The starting design was a nanobody (VHH) of 115 residues, set against a TfoX N-terminal domain-containing protein from Anaerolineae.

Target: MIHNDIVEDLEVVLRVALSQVAPDAVLMTKRMFGGAGFFVYGKIFAAWFRNDRLSLKLSEIDREYLLSLDDTAQSMMSAYIDVPTAWLTDPDALAPWLERSLAYSVKGK

Starting nanobody: QVQLQESGGGLVQAGGSLRLSCAASGSFVVIYRITWYRQAPGKQREWVATMGPRGETEYASSVEGRFTLSRDNAKNTVYLQMNSLKPEDTAVYYCNLRFLGVDYWGQGTQVTVSS

All structures and outcomes here were computed, and none was measured in an experiment. Residues are numbered sequentially along each chain, not by an antibody convention.

The nanobody sat on a largely helical surface. In CDR1, F28 lay against target V16, T89 and P91, while Y32 and R33 engaged the acidic patch around target D9. CDR2 reached the target's N-terminus and E8. In CDR3, F99 and L100 together covered target D9, V13 and L88. Each trial mutated the template, the best nanobody so far.

## Trial 1: R33N and E58M

With R33N and E58M, the modelled interface deteriorated. R33 had formed salt bridges with target E8 and D9, and E58 had hydrogen-bonded to the backbone of target M1 and I2. The variant could not be placed reliably. Lost charge pairing is a plausible cause, but the mutations were not separated.

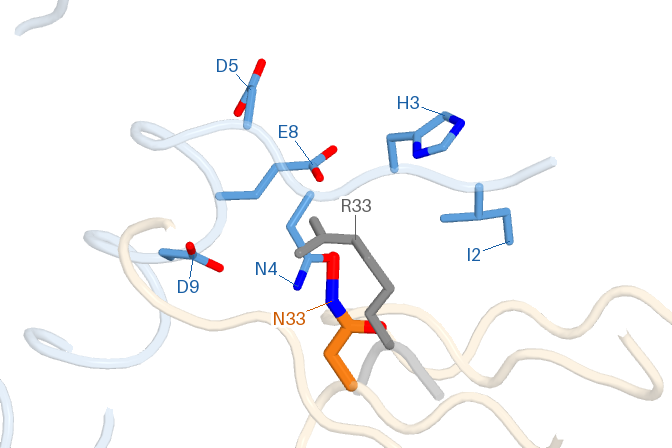
R33N near target N4, E8 and D9, with the old side chain gray, the new one orange and target residues blue. These views use one predicted model apiece and draw its polar contacts as dashes; only those that persist from model to model count as bonds in the text.

## Trial 2: E58A

E58A scored level with the template and was not kept. Alanine gave up the hydrogen bonds to target M1 and I2 but still touched I2. Those bonds therefore seemed dispensable, pointing to R33N as the likelier problem in trial 1.

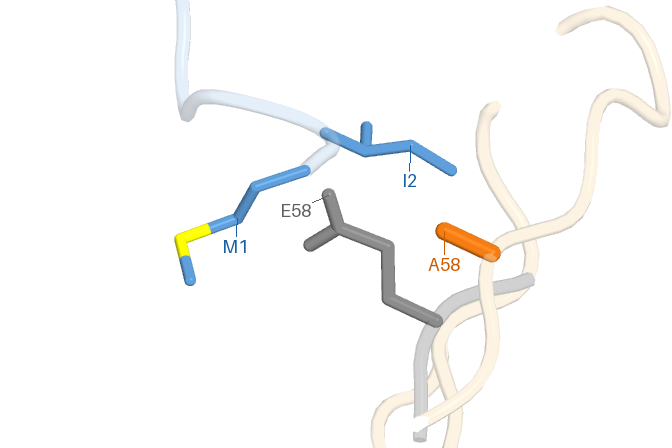
E58A beside target M1 and I2.

## Trial 3: F28Y and F99L

The calculation strongly disfavored F28Y with F99L. F28 had rested on target V16, T89 and P91, and F99 on target D9 and V13. No dependable arrangement emerged to show whether the added hydroxyl, the lost ring or both were responsible.

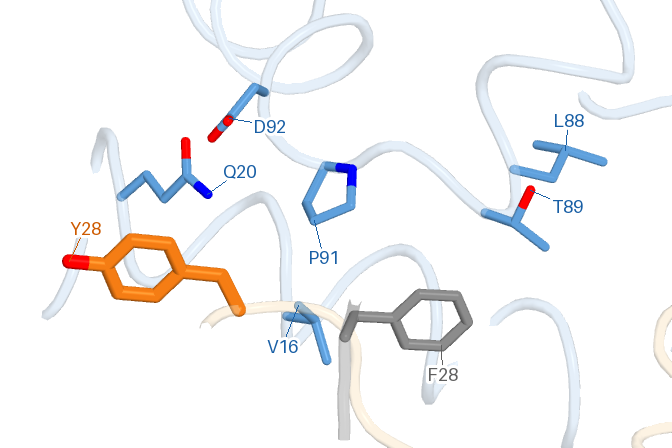
F28Y near target V16, T89 and P91.

## Trial 4: Y32K

Y32K scored below the template. Tyrosine had hydrogen-bonded to target D9 and lain against D9 and V12, whereas the variant's placement was uncertain. A positive charge near the acidic patch apparently could not substitute for the ring and its hydroxyl.

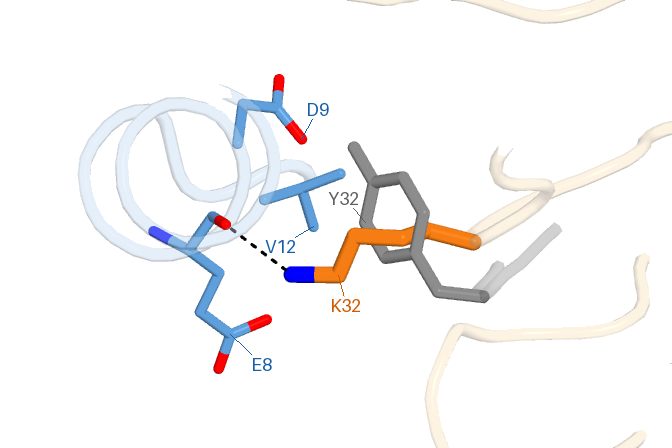
Y32K beside target E8, D9 and V12.

## Trial 5: F28P

F28P greatly improved the modelled interface, and this variant became the template. Of phenylalanine's partners, proline kept only target P91. Binder V30 and Y32 left target V12, and Y32 lost its hydrogen bond to D9, but binder I31 gained contact with target V12, V13 and T89. Proline restricts the backbone, so the benefit may have come from a reseated loop that brought I31 onto this mostly nonpolar patch.

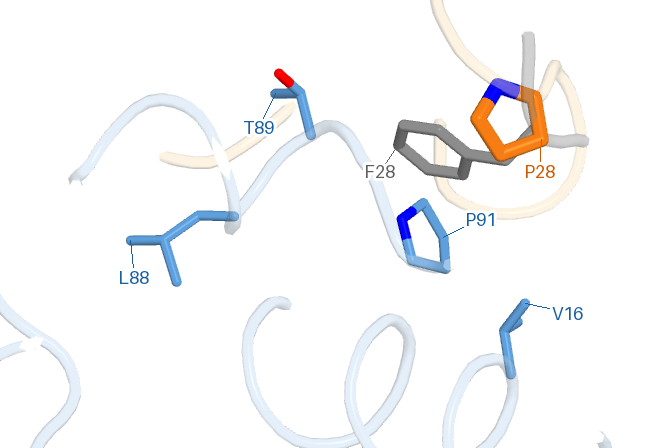
F28P near target V16, T89 and P91.

## Trial 6: I31L and F99L

Together, I31L and F99L scored above the template, and both were carried forward. Position 31 kept target V13 and T89 and exchanged V12 for V16 and P91. Position 99 kept target D9 and V13 but released L88 and T89, which it had also touched in this template. The leucines may have shared the surface more comfortably, though neither can be credited alone.

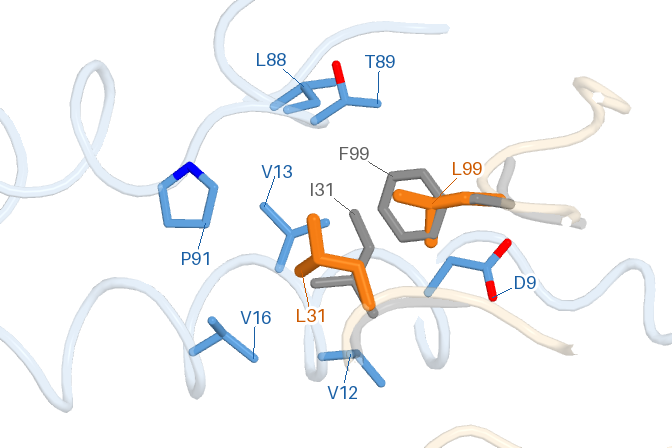
I31L and F99L with target D9, V13, V16, T89 and P91.

## Trial 7: G52T

G52T left the modelled interface essentially unchanged, and the template stood. Neither residue made a persistent contact with the target, consistent with a position outside the interface.

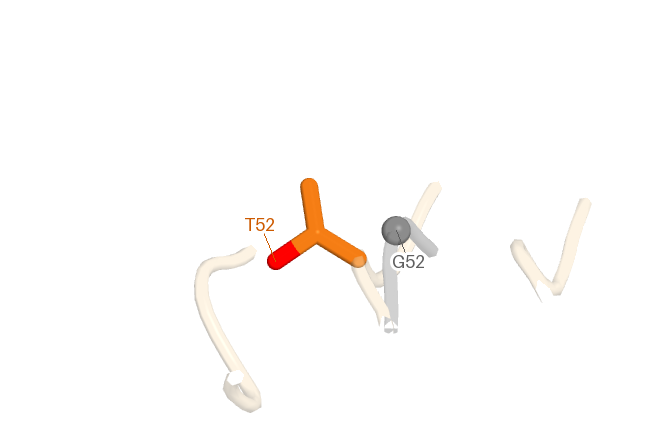
G52T, with no target residue close enough to be drawn.

## Trial 8: S27L

S27L scored far below the template. Serine had hydrogen-bonded to the backbone of target T89. Leucine's side chain cannot form that bond and found no lasting partner, a loss apparently not offset by binder L31 reaching target V12.

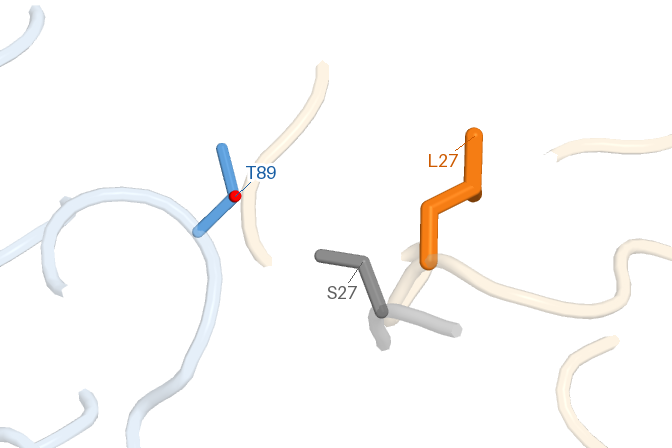
S27L beside target T89.

## Trial 9: P28Y

P28Y was disfavored by the calculation. Tyrosine kept the contact with target P91 and added packing and a hydrogen bond with D92, so the contacts alone do not explain the result. As in trial 5, proline outperformed an aromatic residue, perhaps through loop shape.

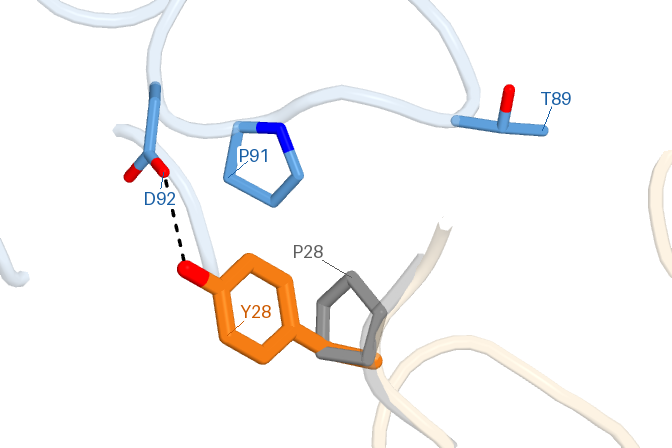
P28Y near target T89, P91 and D92.

## Trial 10: L100K

With L100K, the modelled interface deteriorated sharply. Leucine had nestled among target I6, D9, L10 and L88, its backbone hydrogen-bonded to D9. The variant had no trustworthy placement, probably because burying a charge among these mostly hydrophobic residues is costly.

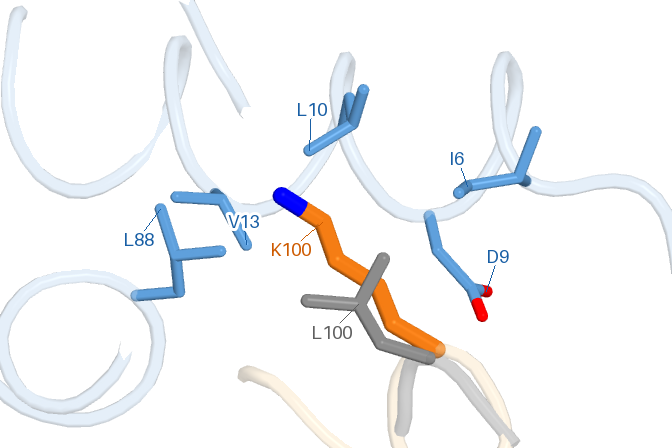
L100K laid onto the template's pose, among target I6, D9, L10 and L88.

## Trial 11: S27H

The calculation heavily disfavored S27H. Histidine touched target T89 without making serine's hydrogen bond. In CDR3, L99 lost target V13 and L100 lost target L10, suggesting that the larger side chain disturbed the fit well beyond its own site.

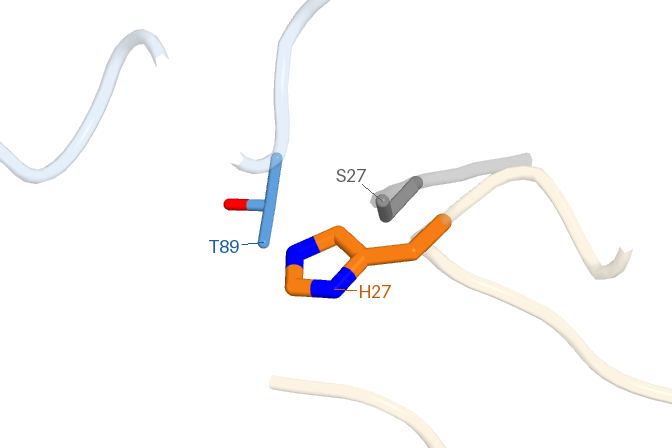
S27H beside target T89.

## Trial 12: S27G

S27G scored below the template. Glycine lost the hydrogen bond to target T89, and binder L99 again left target V13. The penalty was milder than with leucine or histidine, as might be expected if the hydroxyl helped and extra bulk did separate harm.

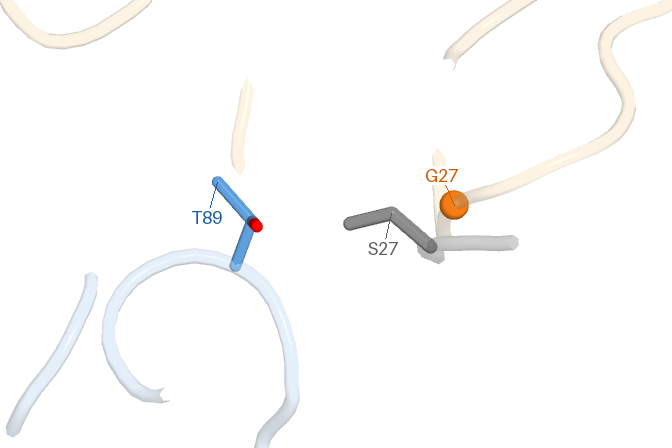
S27G beside target T89.

## Trial 13: S27R

S27R caused a large deterioration of the modelled interface. Arginine preserved the bond to the backbone of target T89 and added further bonding and packing there, while binder R33 gained a hydrogen bond to target N4. Yet binder L99 lost target V13. Hydrogen bonding at position 27 seemed useful only from a small side chain.

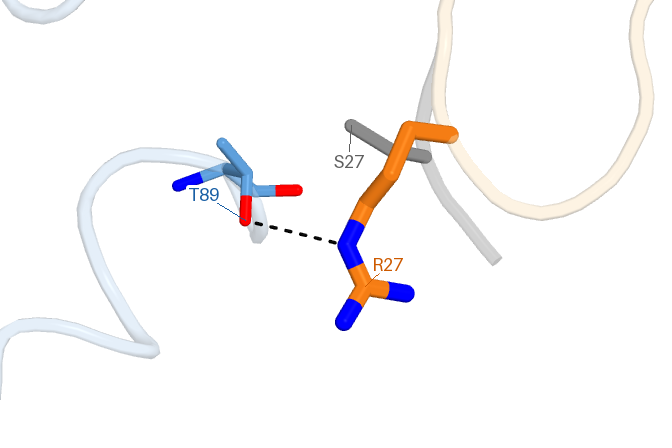
S27R beside target T89.

## Trial 14: T50K

T50K was favored by the calculation and joined the template. Neither threonine nor lysine consistently touched the target here. However, binder R33 gained a salt bridge and packing with target D5, plus a hydrogen bond to its backbone, while binder P53 left target V12. The benefit was presumably indirect, through R33 or through added positive charge facing an acidic surface.

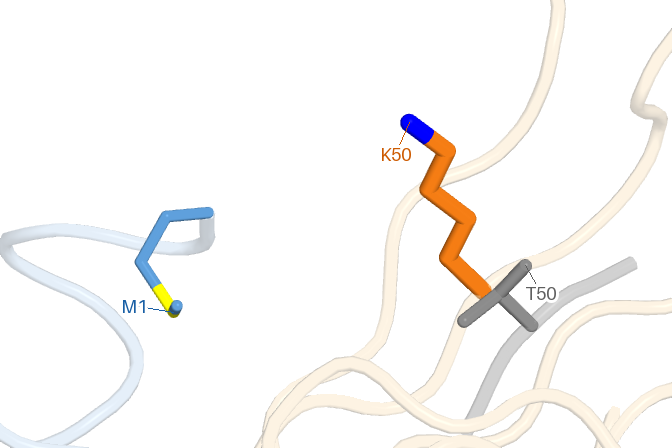
T50K near target M1.

## Trial 15: R98L

R98L scored below the template. Arginine had no stable partner at this stage, leucine only grazed target N4, and binder R33 lost its packing against target D5. These small changes explain little, although removing a positive charge may have reduced the predicted attraction to the acidic patch.

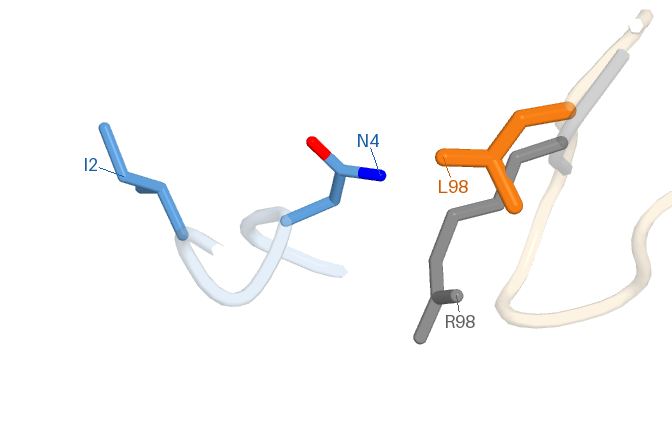
R98L near target I2 and N4.

## Trial 16: R33F

R33F was strongly disfavored. Arginine had formed salt bridges with target D5, E8 and D9, whereas phenylalanine lay against I2 and H3. Binder P53 regained target V12, but the new packing evidently could not replace the charge pairing.

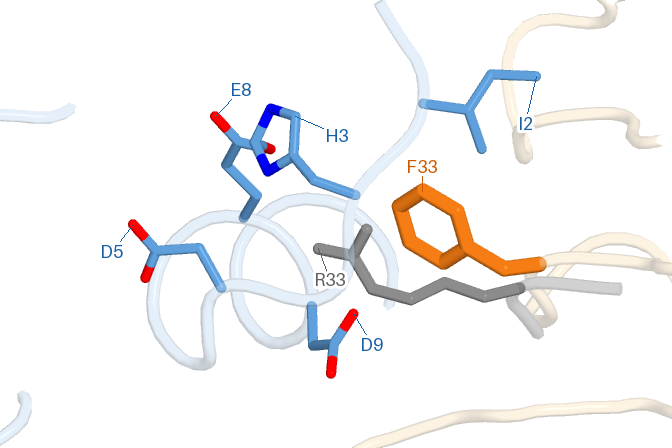
R33F among target I2, H3, D5, E8 and D9.

## The resulting design

The best design was the template from trial 14, carrying F28P, I31L, T50K and F99L. It scored far above the start, and its interface was predicted with confidence.

Final nanobody: QVQLQESGGGLVQAGGSLRLSCAASGSPVVLYRITWYRQAPGKQREWVAKMGPRGETEYASSVEGRFTLSRDNAKNTVYLQMNSLKPEDTAVYYCNLRLLGVDYWGQGTQVTVSS

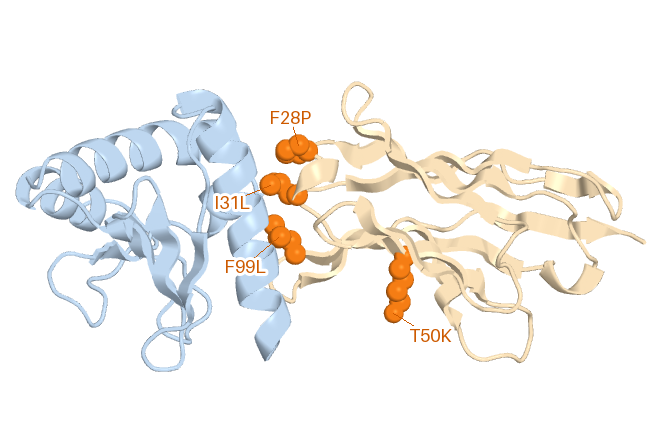
The final complex, with the target pale blue, the binder pale orange and side chains that differ from the start as orange spheres.

The predictions favored a binder that met the target's acidic residues with positive charge. R33 paired with target D5, E8 and D9, and R54 with target E11, despite lying near target R15. Lysine at 50 and arginine at 98 appeared to help without steady contact.

On the neighboring hydrophobic surface, the predictions favored leucines: L31 over target V12, V13, V16, T89 and P91, L99 against V13, and L100 among I6, L10 and L88, with its backbone bonded to D9. In CDR1 they also preferred proline at 28, against target P91, and a small hydrogen-bonding serine at 27, facing the backbone of target T89.

The changes to avoid were bulk or loss of the hydroxyl at 27, an aromatic ring at 28, loss of arginine at 33 or 98, and lysine in the hydrophobic site at 100.